A review of nanobody variants against a polyketide cyclase

The nanobody covered a helical patch of the polyketide cyclase and the loops beside it, a surface where acidic side chains lay among nonpolar ones.

Target sequence: MTTNRRTIAATPGEVWDVLADGWLYPLWVVGATRIRDVDDDWPTKGSRIHHSVGAWPVMIDDHTRVLDVVPGRSLTLRARAWPMGEADVVLRLSDVGVETEVTIEEEVVSGPGTLIPSPVTALSLKWRNVETLRRLAFVVEGRRGTPS

Starting nanobody: EVQLVESGGGLVQPGGSLRLSCAASGFTFGNFYMSWVRQAPGKGLEWIGRIAPMTGTDYNPSLKSLVTISRDNSKNTLYLQMNSLRAEDTATYYCARLIGRALDSSGLVLGEPKYWGQGTTVTVSS

In silico complex, binder last:
């Protein structure tokens, strides 16, 4: 289990609108690849983002699905981390005045990645999720620059 | 079951304004991106714009000065305000539960929405 936090210069609703737009997923999630499709009901419980990884002629179809959601507050995802297995990712939004604190918690929950010593996986995920949150902030704050 | 029912279409003179409504039921309206699309006779689906759950909007660049999308989550209703209407705006207008799909450079929707209404017809004529 790792935890990363970042304050984003936006309201919780503005952050949520990015999370609710599954087509933006590859812009902020480190390691995300080509999006093939997003379920029209993303991000309801059970809905999926369909993506592919690999290079011709070896392409692996994969998906990320919503395990739980509290609209405007939290989003829990099961992400495929091929070849390591699957990871659970929890995103939480907290209103901290004029900004939003975004917390990301991640844990590898199945597959070969569960055999790696916990401190090693924790450091790897923590470093990667610094970049994930930096990208999320960039996308959210960039969208605020558009005139309403 | 998801139901979307558009209303407010009709005959309007060039230069006029019209507000379309879309009544939504069968899902939690406030959790979803909603879109307006239109189809002129004999043409493909043209994306007009979308509105986020928390009210941010994105518009087709060729239409952005003519339209405003809004929503009232307490009434489960999506709105399209159209101003300065022209004959080329004659079309059937649809609301859709649609985040967005790939669009070509002309703003045409690639593929049909899974959840959309039966449409309301707007005719702009002298």
């Amino acid at each position: 289990m790792t935890t990363n936090r970042r304050t984003i210069a936006a309201t919780p609703g503005e952050v949520w609108d990015v999370l609710a737009d599954g087509w933006l997923y590859p812009l902020w999630v480190v390691g995300a690849t080509r999006i093939r499709d997003v379920d029209d009901d993303w991000p309801t419980k059970g809905s999926r983002i369909h993506h592919s990884v690999g290079a011709w002629p070896v392409m692996i179809d994969d998906h990320t699905r919503v395990l739980d959601v509290v609209p405007g507050r939290s989003l829990t995802l099961r992400a495929r981390a091929w070849p390591m297995g699957e990871a659970d990712v929890v995103l939480r939004l907290s209103d901290v005045g004029v900004e939003t604190e975004v917390t990301i918690e991640e844990e590898v929950v199945s597959g070969p990645g569960t055999l790696i010593p916990s401190p090693v996986t924790a450091l790897s995920l923590k470093w990667r999720n610094v970049e994930t949150l930096r990208r999320l902030a960039f996308v959210v704050e960039g969208r605020r620059g558009t005139p309403s | 079951e998801v139901q979307l029912v558009e209303s407010g279409g009709g005959l309007v003179q060039p230069g006029g304004s019209l507000r379309l409504s879309c009544a939504a039921s069968g899902f939690t309206f406030g959790n979803f991106y909603m879109s307006w699309v239109r189809q002129a006779p004999g043409k493909g689906l043209e994306w007009i714009g979308r509105i986020a759950p928390m009210t941010g909007t994105d518009y087709n660049p060729s239409l952005k000065s003519l339209v405003t999308i809004s929503r009232d989550n307490s009434k489960n209703t999506l709105y399209l305000q159209m101003n300065s209407l022209r004959a080329e705006d004659t079309a059937t207008y649809y609301c859709a539960r649609l985040i967005g799909r790939a669009l070509d450079s002309s703003g045409l929707v690639l593929g049909e929405p899974k959840y959309w209404g039966q449409g309301t017809t707007v005719t702009v004529s002298s």

All structures and outcomes were computed rather than measured, with each effect judged by comparing predicted interfaces. Numbering is sequential along each chain and follows no antibody scheme. Every change was made in the binder, and each mutant was compared with the baseline, the best design up to that point.

1. T55->Y and G56->N replaced CDR2 residues that only grazed target D17. With both present, the binder's predicted hold stayed about the same, and the baseline was kept. Y55 still grazed D17, while N56 brushed target R143. This edge apparently had room for larger side chains but gained little from them.

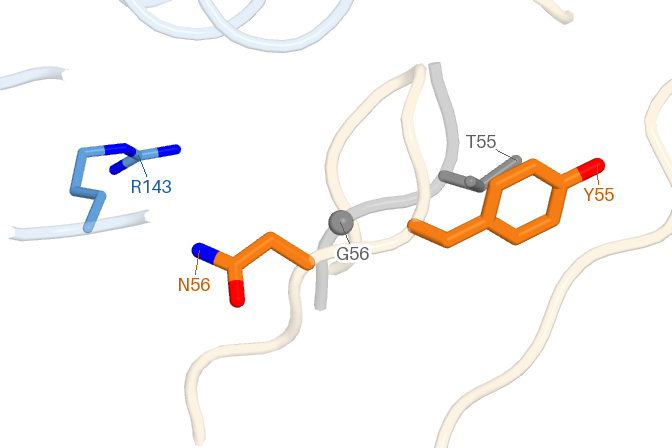
T55->Y and G56->N near target R143, with old side chains in gray, new ones in orange and target residues in blue. The close-ups each come from a single predicted structure, whose polar contacts are dashed; only those that persist from model to model count as bonds in the text.

2. F32->K replaced a CDR1 ring resting against target D41 and T44, while D58->Q altered a CDR2 residue just reaching target R143. Predicted binding fell sharply, and the mutant had no reliable placement from which to read contacts. Lysine may have been a poor substitute for the flat ring, even beside acidic residues.

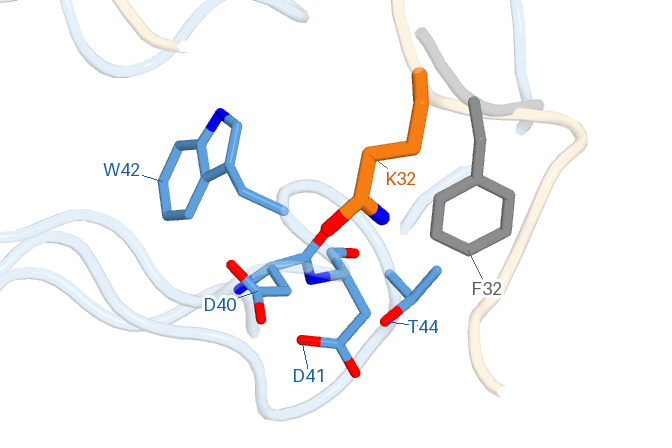
F32->K beside target D40, D41, W42 and T44.

3. T55->S was paired with R97->S in CDR3. T55 had lightly touched target D17, and R97 target D40 and D41. The model suggested that the pair greatly hindered recognition, leaving the binding position uncertain. Removing a positive charge beside the aspartates was a plausible cause, though neither change was tested alone.

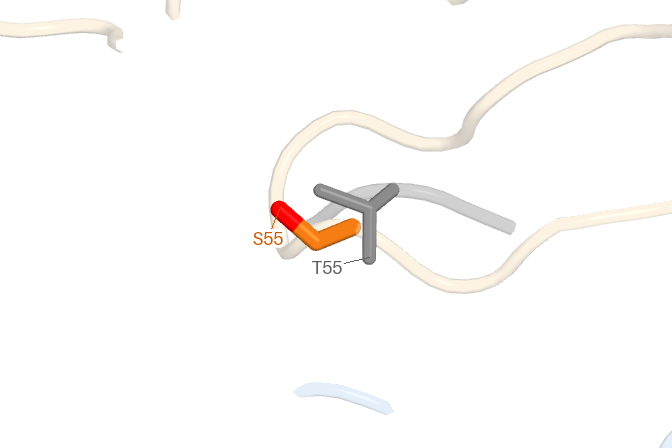
T55->S, with no target residue close enough to be drawn.

4. Y33->P and M54->F changed CDR1 and CDR2. Y33 had hydrogen-bonded to the target's D17 backbone and lain against A20 and D21. M54 had nestled against target G13, W16 and D17, bonding to D17 through its own backbone. Following these changes, the modelled complex was far less stable, with no dependable geometry. Proline could not supply tyrosine's hydrogen bond, and phenylalanine may have fitted less readily than flexible methionine.

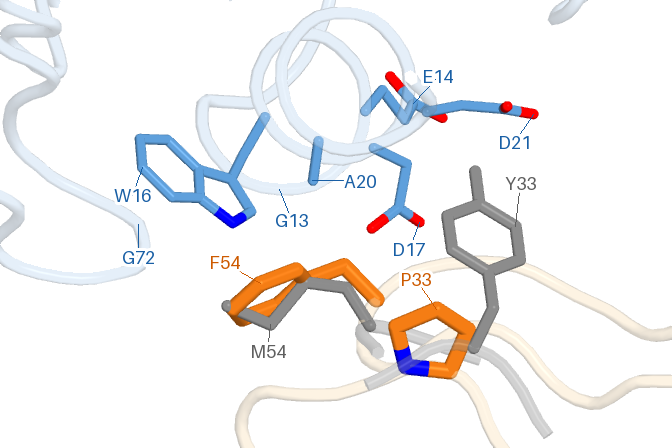
M54->F and Y33->P amid target residues including G13, W16, D17, A20 and D21.

5. T55->S came with G100->K in CDR3, at positions in faint contact with target D17 and W23, respectively. With both present, the binder's hold was predicted to loosen. No trustworthy arrangement emerged, and such faint original contacts did not explain the loss.

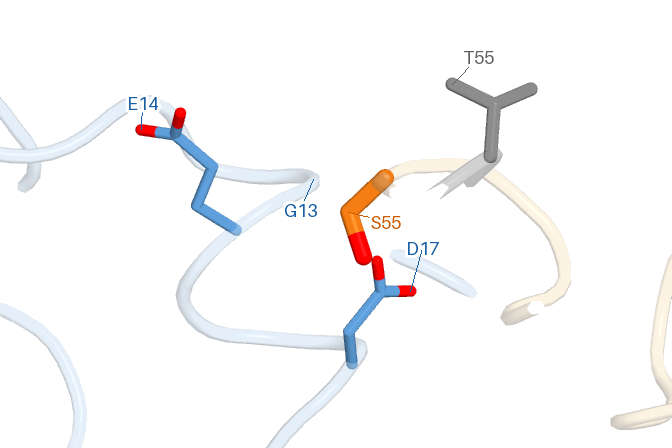
T55->S laid onto the baseline pose, near target G13, E14 and D17.

6. G56->N altered the glycine skimming target D17, and K114->N replaced a CDR3 lysine lying against target D40. Computed binding dropped steeply, and the binder could not be placed with confidence. Since N56 had been tolerated in the first mutant, suspicion fell on the loss of positive charge beside D40.

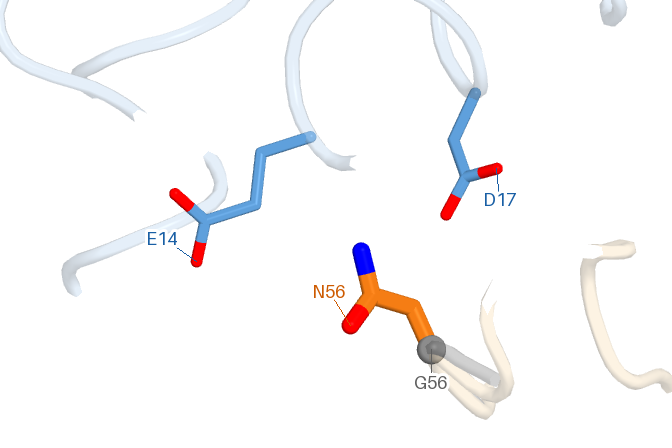
G56->N laid onto the baseline pose, near target E14 and D17.

7. P53->R changed a CDR2 proline that brushed target D17 and A20, and Y115->N removed a CDR3 ring set against target D40. The model indicated severely impaired recognition and gave no reliable contacts. Arginine may have crowded the helix or reshaped CDR2, while asparagine offered less packing surface than tyrosine.

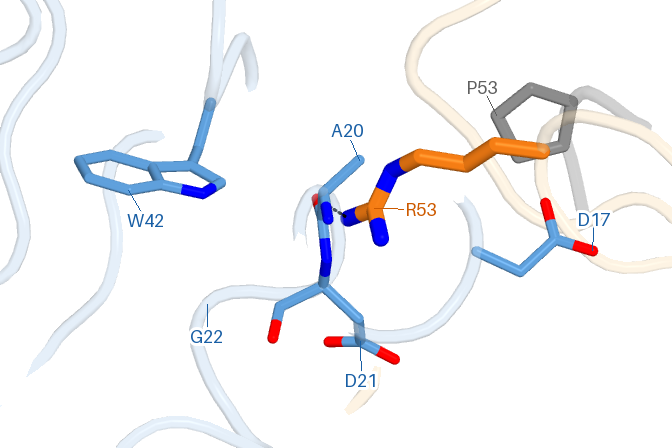
P53->R near target D17, A20, D21, G22 and W42.

8. M54->F was combined with I99->R in CDR3. M54 had sat against target G13, W16 and D17, and I99 against target D21 and W23. The resulting complex was predicted to be less stable, and its geometry was uncertain. Any attraction between arginine and the acidic surface apparently failed to compensate for replacing these nonpolar side chains.

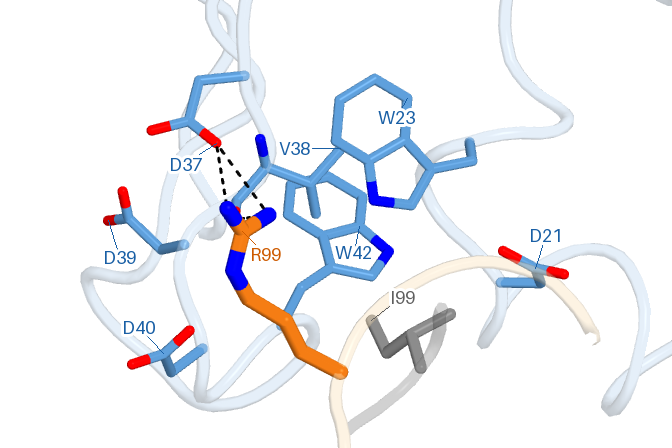
I99->R among target residues including D21, W23, D40 and W42.

9. Y33->R removed the tyrosine engaging target D17, A20 and D21, while G100->W enlarged a residue that scarcely reached target W23. With this pair, the binder's grip was expected to loosen greatly. No convincing placement remained. Together with the fourth mutant, this suggested that tyrosine's fit mattered, although tryptophan's bulk could also have contributed.

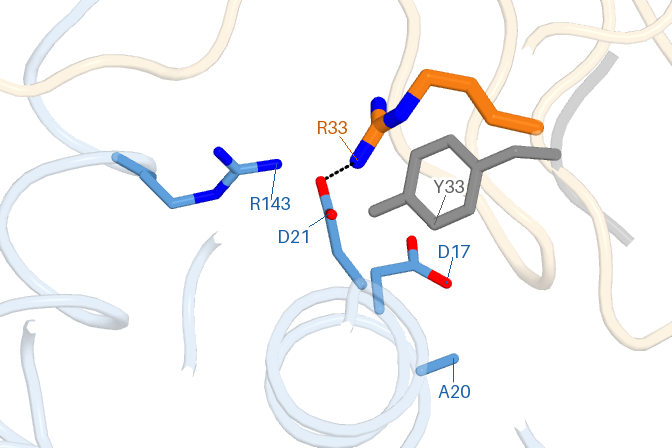
Y33->R near target D17, A20, D21 and R143.

10. G100->K and K114->S added a lysine where the binder grazed target W23 and removed the one against target D40. Predicted binding went down heavily, with the interface unresolved. Net charge was unchanged, so the location of the lysine probably mattered more than the total charge.

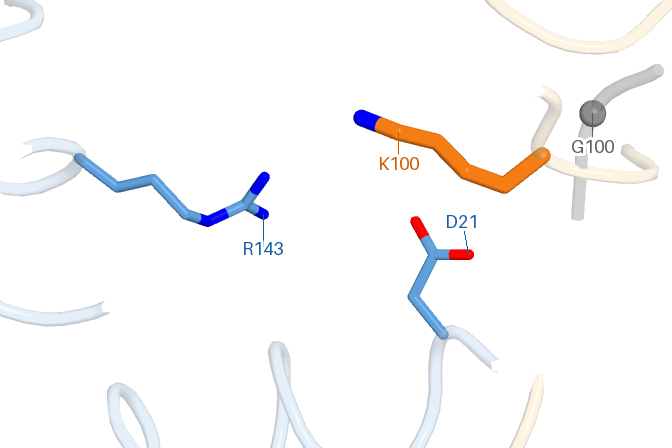
G100->K near target D21 and R143.

11. A52->D and M54->I changed CDR2 residues that both leaned on target D17, with M54 also meeting target G13 and W16. The model suggested much poorer recognition and offered no firm pose. Aspartate probably repelled D17, and branched isoleucine may have fitted the helix badly.

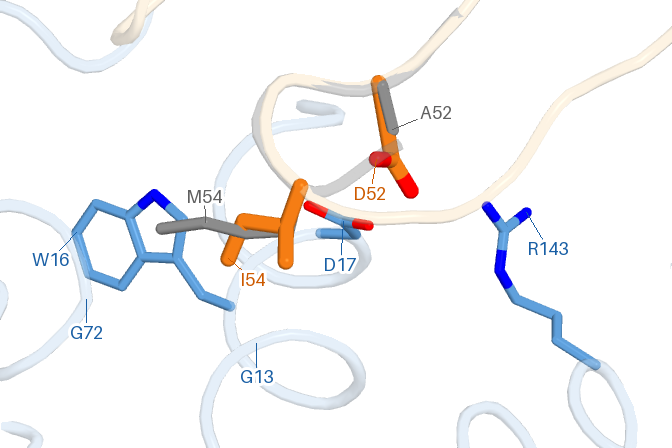
M54->I and A52->D laid onto the baseline pose, near target G13, W16, D17, G72 and R143.

12. N31->L changed a CDR1 residue resting on target P71, and L110->E a CDR3 residue without consistent target contact. Following these changes, the modelled complex was more stable, and this mutant became the baseline. L31 met target T44 as well as P71, while E110 still had no steady partner. Elsewhere, binder T55 settled against target G13, and binder R97 and K114 engaged target D40, through a hydrogen bond to its backbone and a salt bridge, respectively. Binder R50 lost its salt bridge to target D21, and binder I99 its packing against target W23. Leucine plausibly suited the nonpolar proline ring, though its contribution was not isolated.

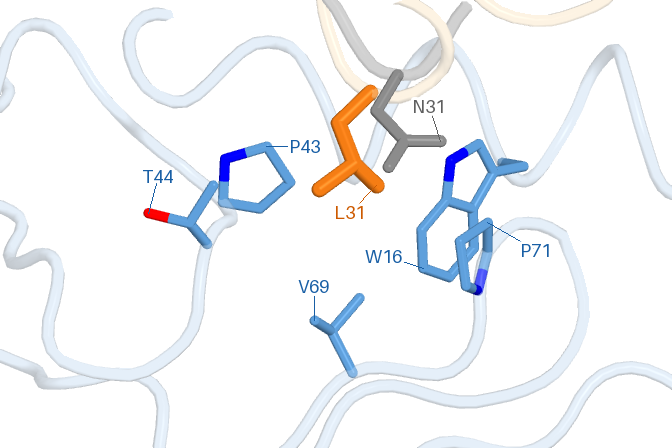
N31->L among target W16, P43, T44, V69 and P71.

13. G100->P and A102->G changed CDR3, where G100 now grazed target D21 and A102 made no lasting contact. With both present, the predicted hold tightened, and the pair was carried forward. P100 lay against target D21, to which the G102 backbone hydrogen-bonded. Binder L103 reached target R143, and binder R50 no longer sat near that like charge. Binder R97's hydrogen bond and K114's packing with target D40 were lost. Proline's rigidity and glycine's freedom may together have shaped a better-fitting turn.

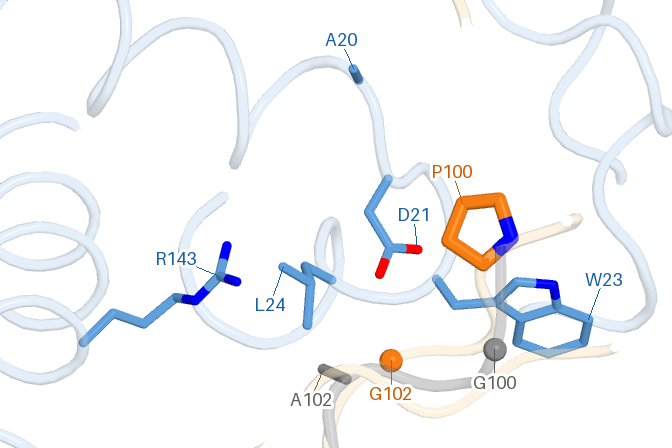
A102->G and G100->P near target A20, D21, W23, L24 and R143.

14. T57->K in CDR2 and L108->R in CDR3 replaced residues with no persistent target contact. Predicted binding went up, making this mutant the baseline. Both new side chains only brushed target S148, too little to explain the gain. Added positive charge may have complemented the acidic surface from a distance.

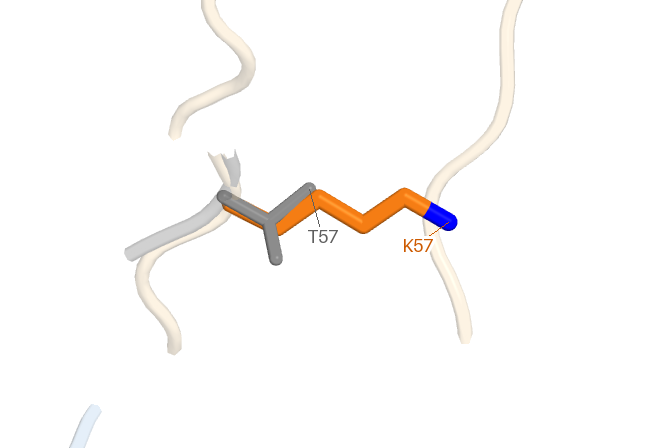
T57->K, with no target residue near enough to be shown.

15. L31->N restored asparagine where leucine now lay against target P43, T44, V69 and P71. Y33->P removed the ring that bonded to the target's D17 backbone and covered A20 and D21. Afterwards, the computed complex was far less stable, and the baseline stood. The pose was unreliable, as in every mutant lacking Y33, although surrendering leucine's packing may have added to the loss.

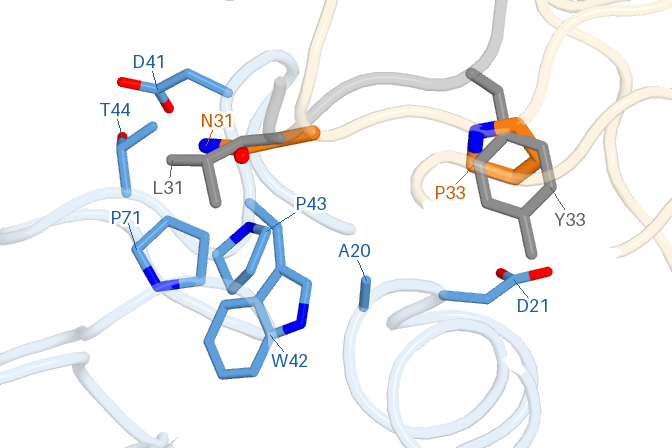
L31->N and Y33->P near target residues including A20, D21, P43, T44 and P71.

The best design was mutant 14, carrying N31->L, T57->K, G100->P, A102->G, L108->R and L110->E. It ranked far above the start, and its interface was predicted with confidence.

Final nanobody: EVQLVESGGGLVQPGGSLRLSCAASGFTFGLFYMSWVRQAPGKGLEWIGRIAPMTGKDYNPSLKSLVTISRDNSKNTLYLQMNSLRAEDTATYYCARLIPRGLDSSGRVEGEPKYWGQGTTVTVSS

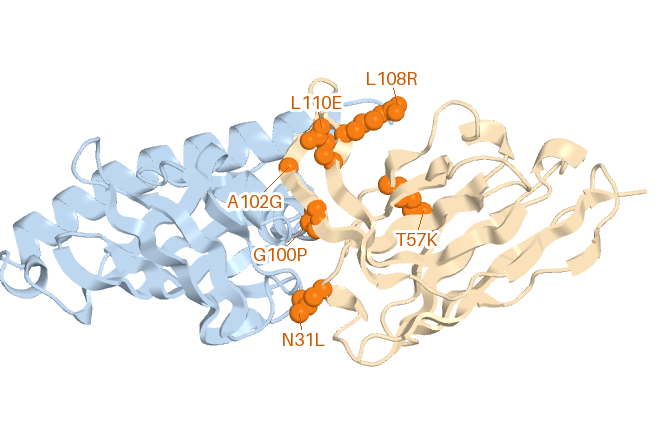
The whole final complex, with the target in pale blue, the binder in pale orange and side chains differing from the start as orange spheres.

The predictions favored nonpolar and aromatic side chains in CDR1: L31 against target P43, T44, V69 and P71, F32 against target D41 and T44, and Y33 across target D17, A20 and D21. In CDR2 they favored small A52, P53 against target A20, and flexible M54 against target G13, W16 and P71, with the backbone of binder residues 54 to 56 hydrogen-bonding to target D17. In CDR3 they favored P100 and G102 at target D21, nonpolar L103 against target L24 and R143, and positive K114 at target D40. Positive side chains at binder positions 57 and 108 were favored as a pair.

Because changes came in pairs, the warnings for individual positions remained inferences. The predictions argued most consistently against replacing binder Y33, M54 or K114, or putting a large side chain at position 100. With less evidence, they discouraged an acid at binder position 52 and the loss of binder F32, P53, R97, I99 or Y115.